The target was a DUF1653 domain-containing protein from Candidatus Kaiserbacteria.

Target sequence: MIETLRENPKEVFKKGDLVKFKEGIDLTAFGSEFQAATAYRVLHFEHHDDEGGDAVWIGPNDMSPQDVEDFQPELAVELRQEKYKRVFPVATAHLRKVLN

Starting nanobody, numbered sequentially along its chain: EVQLVESGGGLVQTGDSLRLSCAASGSTLRFSLVAWFRQAPGKQRELVARVFPGDVTSYADFAKVRFTISRDTAKQTVYLQMSSLRPEDTAVYYCAVWVGTDSYWGQGTQVTVSS

In silico complex, binder last:
């Protein structure tokens, strides 16, 4: 049996997935952009070897499919494009996938 | 368990700068969402600044030009650099961190800005 292939029971996240914050997370410090009952769209997945975790960039679930497809982190960070101003990286430990 | 201690507050004059520190123990701040909030007397607590994983930052409108959040993971500390302080910045400033499903808050540090 090859059990070493399983890193963690965490969900696998990919661009286009819908996610919500896990039950019980206090969202006060996340700010008004993030609410427990709201689903968010995954735009990009990142692994951070030197930070010890994975993150996904999430944004409003009403973003156009093209804007989701085109997203790369530099568009929000360096270029500060208006359409991505509500897109932020969130540790995958805070999130769960939801069914479409 | 994570404990957070804010420091660096005090009485300053309009136009001064001040750097607040948020020191953590019991966990790393490396891959955590860390935020600064403030609460003035008789007002609700409001978000000032956030630093996300990967050191991506976000600011409230009133803070965008004058305040800078940063993280020093070697010192387990998050900073809020405040410049061009005004009397309306007078408040207790709190830091908070999210680790897994839990959040942790400091006790706050008072900033008072006189004219």

All structures and binding effects described here were inferred by computation, not observed in experiments.

The first mutant, V56F with S103T, was predicted to bind better than the starting nanobody and became the current lead. In CDR2, Val56 had rested on the target's Trp57 and Pro89, and Phe56 kept both while also reaching Val77 and Phe88. In CDR3, Ser103 had hydrogen-bonded to target Asp26, which Thr103 only grazed. The binder's Arg30 and Phe31 also shifted their contacts. Fuller coverage of a hydrophobic patch by the larger ring was a plausible cause, although neither change was tried alone.

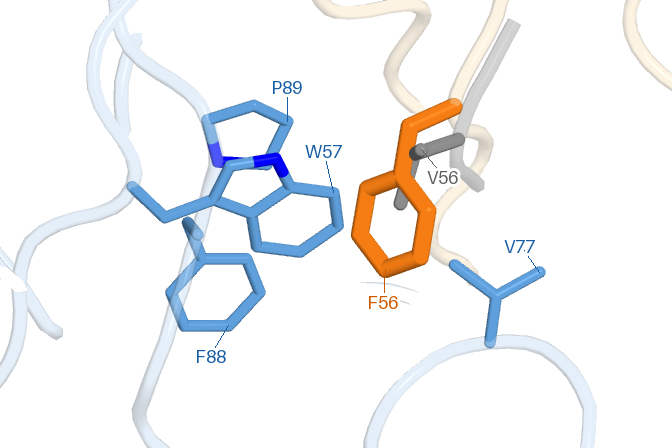
V56F beside target Trp57, Val77, Phe88 and Pro89, with the old side chain in gray, the new one in orange and target residues in blue. These views use one predicted model apiece and draw its polar contacts as dashes; some don't hold up in repeat predictions, and the text doesn't count them.

Combining L33V with S58Q gave a large predicted loss, and neither was kept. Leu33 in CDR1 had lain against target Ala29 and Phe30, whereas Ser58 in CDR2 had only brushed target Phe88. The mutant could not be placed reliably, so its contacts were unknown, but the shorter valine may have fallen short of the surface that leucine covered.

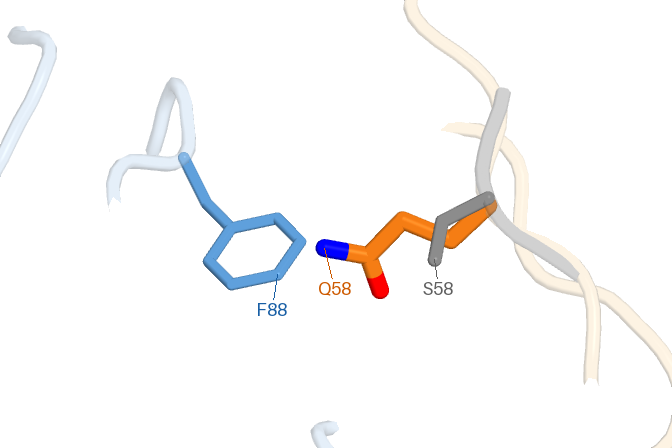
S58Q near target Phe88, with the mutant overlaid on the earlier design's pose.

L33I alone was predicted to bind far more weakly than the current lead. No dependable binding arrangement emerged. Isoleucine matches leucine in size and hydrophobicity but branches closer to the backbone, which suggested that the fit against target Ala29 and Phe30 depended on shape.

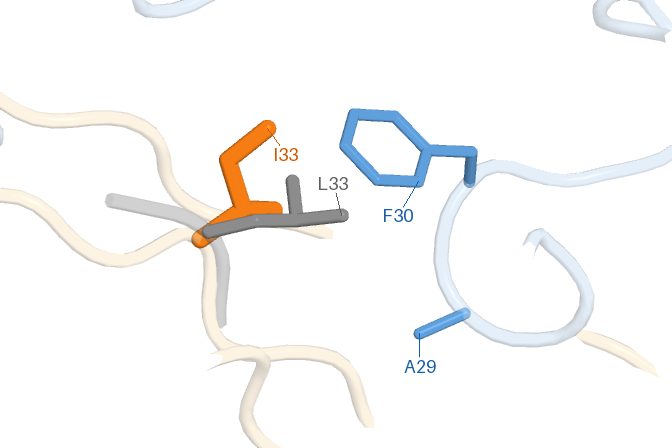
L33I beside target Ala29 and Phe30, overlaid on the earlier design's pose.

The pair F31Y and G54M was predicted to be tolerated, with binding essentially unchanged, and was not carried forward. In CDR1, Phe31 had hardly reached target Gly52, while Tyr31 met His48 and Gly53. In CDR2, Met54 replaced glycine's backbone hydrogen bond to target Glu51 with packing against Glu46, Ala55, Trp57 and Pro89. The nanobody shifted, making contacts through its Ala35 and Pro53 but losing those of Arg30, so the additions may simply have offset the losses.

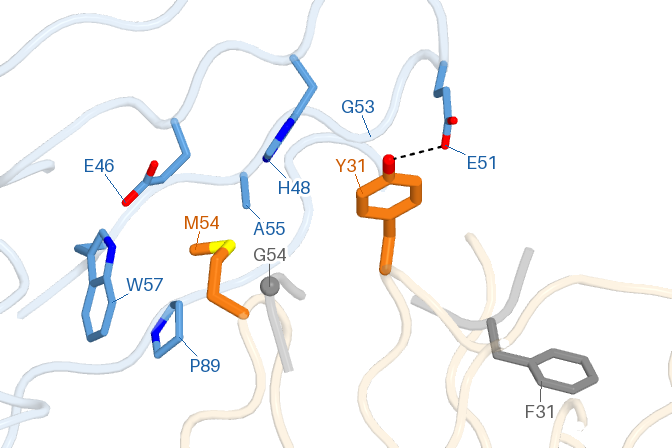
G54M and F31Y among target Glu46, His48, Glu51, Gly53, Ala55, Trp57 and Pro89.

Together, L33I and D55G were predicted to be severely damaging, and the current lead stood. Asp55 in CDR2 had sat near the like charge of target Glu51. Removing it might have eased repulsion, but the mutant had no credible placement, and the isoleucine had already been enough to cause a large predicted loss.

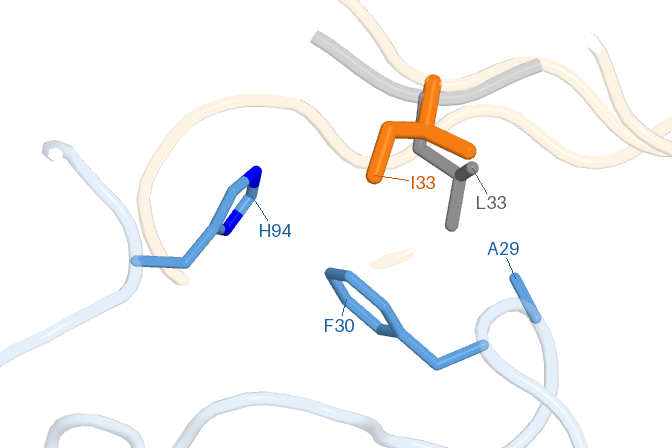
L33I with target Ala29, Phe30 and His94, superimposed on the earlier design's pose.

With W98N, the nanobody was predicted to bind more tightly, and this mutant became the current lead. Trp98 in CDR3 had leaned on target Asp26, Ala29 and His94. Asn98 instead hydrogen-bonded to the Asp26 backbone and touched Phe30. Nearby, binder Thr101 gained contact with target Gly24 and a backbone-to-backbone hydrogen bond with Asp26, although binder Arg30 lost contacts. The small amide may have let CDR3 settle more closely against this target loop.

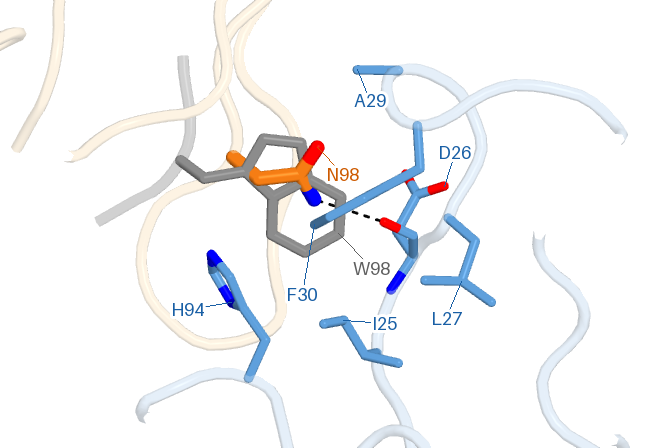
W98N among target Ile25, Asp26, Leu27, Ala29, Phe30 and His94.

A mutant carrying F52Y and S58N in CDR2 was predicted to bind much worse and was dropped. Phe52 had nestled against target Phe34, Phe88 and Pro89, while Ser58 made little contact. A tyrosine hydroxyl could be costly in such nonpolar surroundings, but the new complex was too uncertain to show this, and the two changes were not separated.

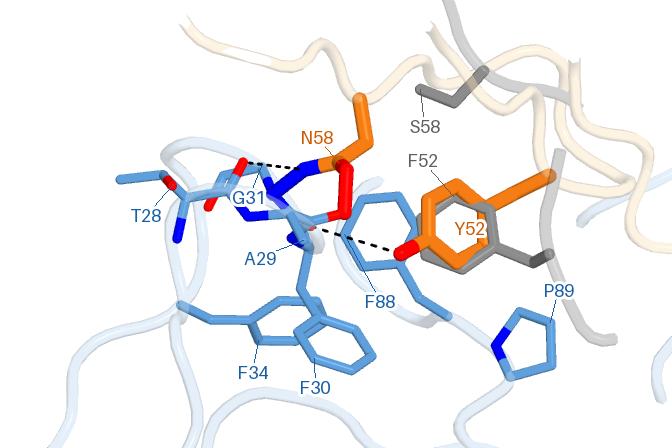
F52Y and S58N with target Thr28, Ala29, Phe30, Gly31, Phe34, Phe88 and Pro89.

S32L with T101A produced a predicted gain, and both entered the current lead. Ser32 in CDR1 had lacked a steady partner, whereas Leu32 reached target Gly52, Ala91 and His94. Ala101 gave up threonine's packing on target Gly24 and Ile25 but kept the backbone hydrogen bond with Asp26. Elsewhere, binder Pro53 picked up target Ala55 and Val90, while Thr103 lost a hydrogen bond to the Asp26 side chain. Leucine may have filled unused space, though its contribution was not isolated.

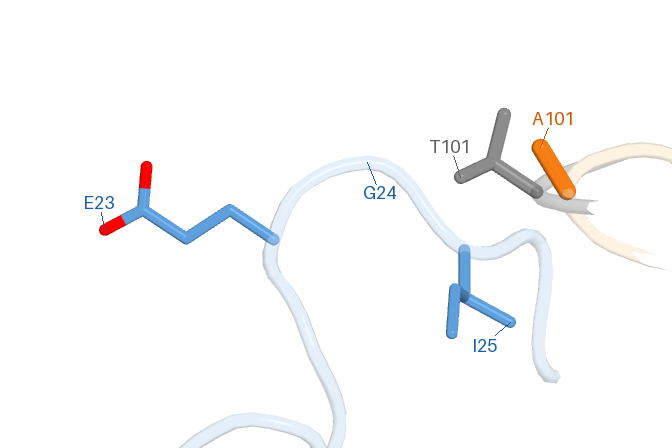
T101A beside target Glu23, Gly24 and Ile25.

Pairing L33I with F56H led to a large predicted loss, leaving the current lead in place. The new contacts could not be established. The more polar histidine may have been a poor match for target Trp57, Val77, Phe88 and Pro89, which Phe56 had covered, but L33I could have accounted for the result by itself.

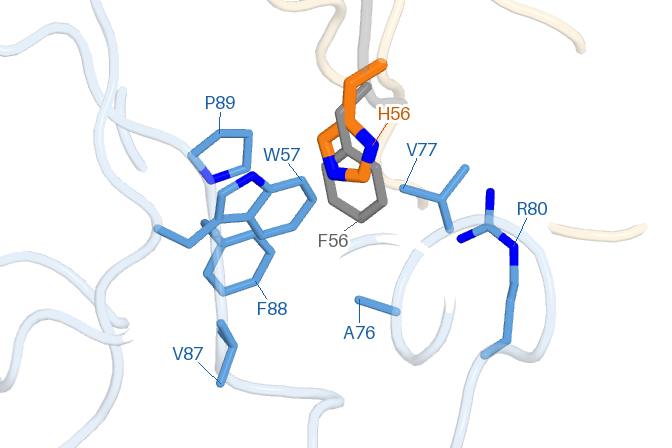
F56H among target Trp57, Ala76, Val77, Arg80, Val87, Phe88 and Pro89, overlaid on the earlier design's pose.

The R50M and A101V mutant was predicted to bind far more weakly and was set aside. Arg50 in CDR2 had formed a salt bridge with target Glu33 and a hydrogen bond to the Phe30 backbone, neither of which a methionine side chain can supply. Ala101 had bonded to target Asp26 through its backbone. Losing arginine seemed the likelier cause, though there was no trustworthy structure to check.

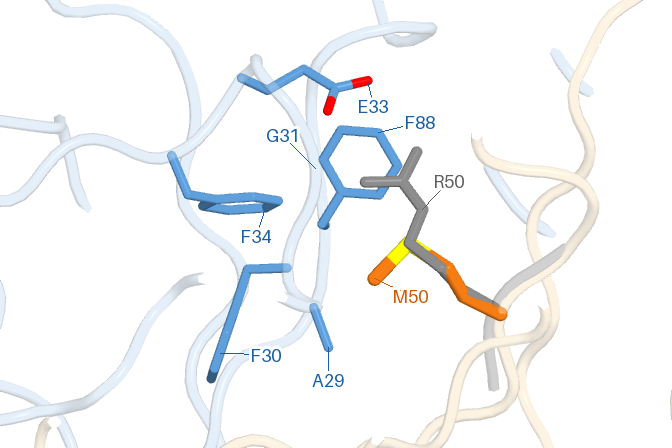
R50M near target Ala29, Phe30, Gly31, Glu33, Phe34 and Phe88, superimposed on the earlier design's pose.

Introducing L32F and L33F together was predicted to be highly damaging, so both leucines stayed. Between them they had covered target Gly52, Ala91, His94, Ala29 and Phe30. Two rigid rings may have crowded these surfaces, but the mutant's position was unresolved and neither change could be singled out.

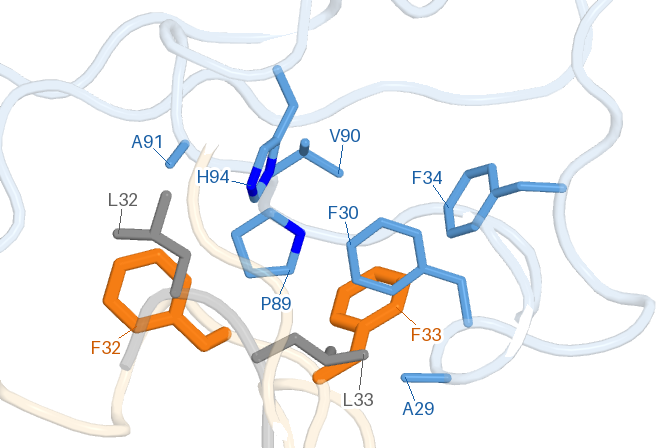
L32F and L33F with target Ala29, Phe30, Phe34, Pro89, Val90, Ala91 and His94.

On its own, R50D was predicted to bind much worse than the current lead. It yielded no convincing complex. The short, negative aspartate probably lost the hydrogen bond to target Phe30 and could not pair with Glu33, pointing to an important role for arginine.

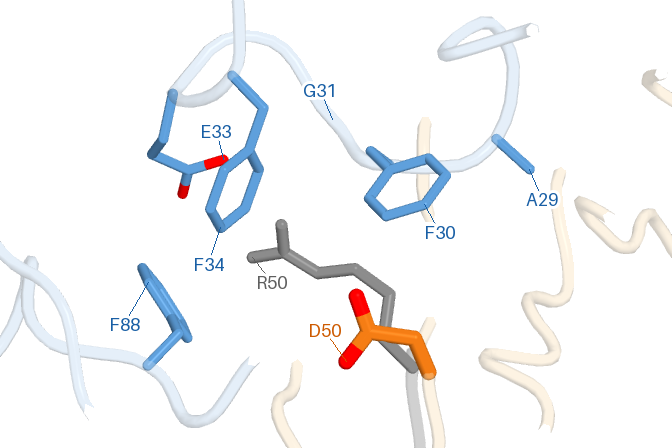
R50D near target Ala29, Phe30, Gly31, Glu33, Phe34 and Phe88, overlaid on the earlier design's pose.

R30I plus A101P brought a large predicted loss and was not retained. Arg30 in CDR1 had touched target Gly52, and Ala101 had shared a backbone hydrogen bond with target Asp26. Proline lacks a backbone NH and restricts loop shape, so it may have disrupted that pairing. With the mutant's placement uncertain, R30I could not be excluded as a cause.

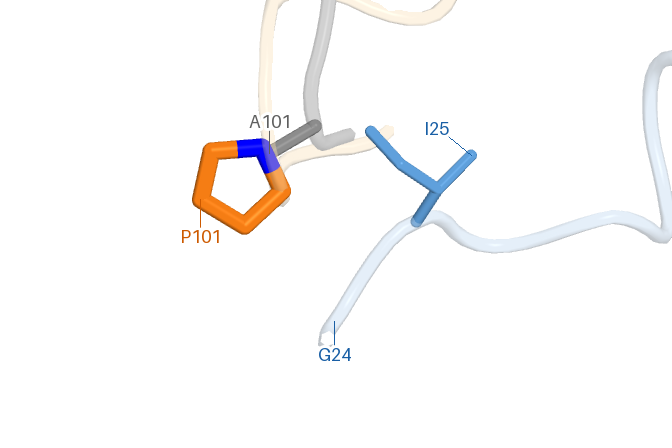
A101P beside target Gly24 and Ile25.

With L33M and R50K, the nanobody was predicted to bind far more weakly, and the current lead was kept. These changes preserved hydrophobicity and positive charge, respectively, yet no reliable binding mode was found. Methionine may have fitted target Ala29 and Phe30 less well, or lysine may have been unable to engage both Glu33 and the Phe30 backbone as arginine had.

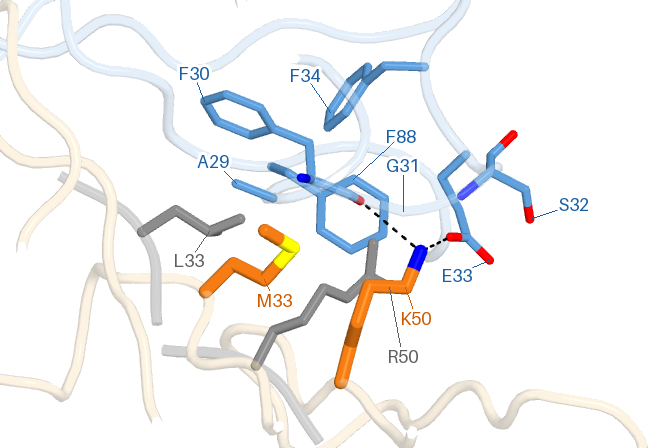
R50K and L33M with target Ala29, Phe30, Gly31, Ser32, Glu33, Phe34 and Phe88.

The single change F52I was predicted to be severely damaging and was discarded. Its contacts could not be assigned, but the smaller, branched side chain probably could not replace a flat ring against target Phe34, Phe88 and Pro89. Hydrophobicity alone appeared insufficient here.

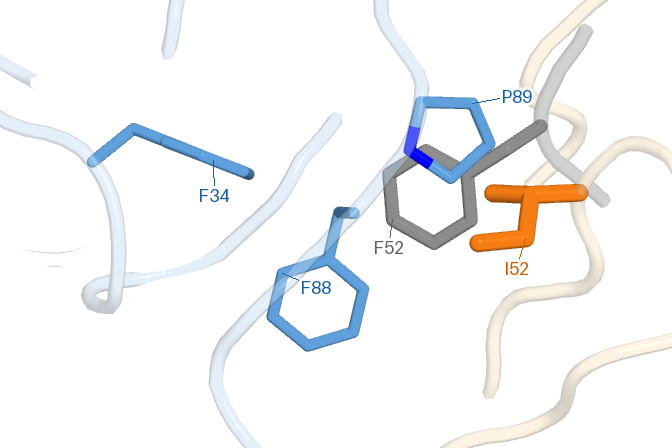
F52I beside target Phe34, Phe88 and Pro89.

N98Y was predicted to bind much worse than the current lead. In that lead, Asn98 touched target Phe30 and hydrogen-bonded to both His94 and the Asp26 backbone. Tyr98 kept the Asp26 bond, added one to the Ala29 backbone and packed more widely, but no longer hydrogen-bonded to His94. Binder Ala101 also lost its backbone bond with Asp26, while Leu33 and Pro53 lost target Ala29 and Val90, respectively. The ring apparently made its contacts at the expense of others.

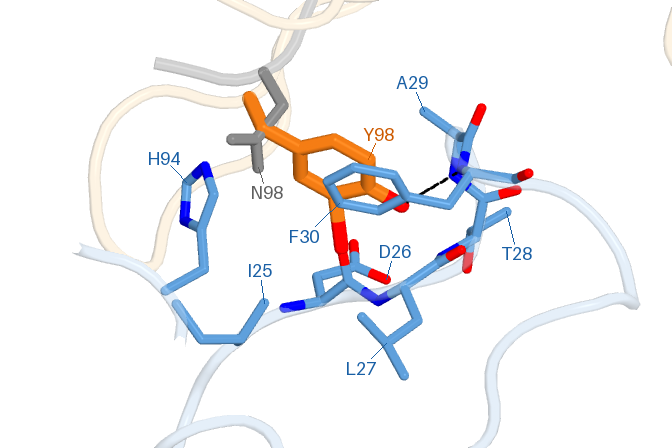
N98Y among target Ile25, Asp26, Leu27, Thr28, Ala29, Phe30 and His94.

The best design overall carried S32L, V56F, W98N, T101A and S103T, and was predicted to bind far better than the starting nanobody, with a confidently modelled interface.

Final sequence: EVQLVESGGGLVQTGDSLRLSCAASGSTLRFLLVAWFRQAPGKQRELVARVFPGDFTSYADFAKVRFTISRDTAKQTVYLQMSSLRPEDTAVYYCAVNVGADTYWGQGTQVTVSS

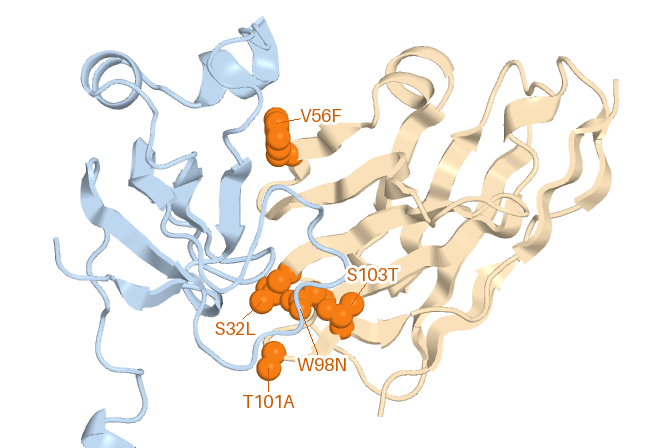
The whole final complex, with the target in pale blue, the binder in pale orange and the side chains that differ from the start as orange spheres.

Taken together, the predictions favored a binder built around Leu33 against target Ala29 and Phe30, Arg50 bridging target Glu33 and the Phe30 backbone, and Phe52 against target Phe34, Phe88 and Pro89. They also favored broader hydrophobic coverage from the binder's Phe56 and Leu32, although each arrived with a second change. In CDR3, they preferred a small, polar asparagine at 98 and a backbone able to hydrogen-bond with target Asp26 at 101. The changes to avoid were bulky aromatics at binder position 98, probably proline at 101, and replacements at 33, 50 or 52, where every mutant tried, however conservative, carried a large predicted loss.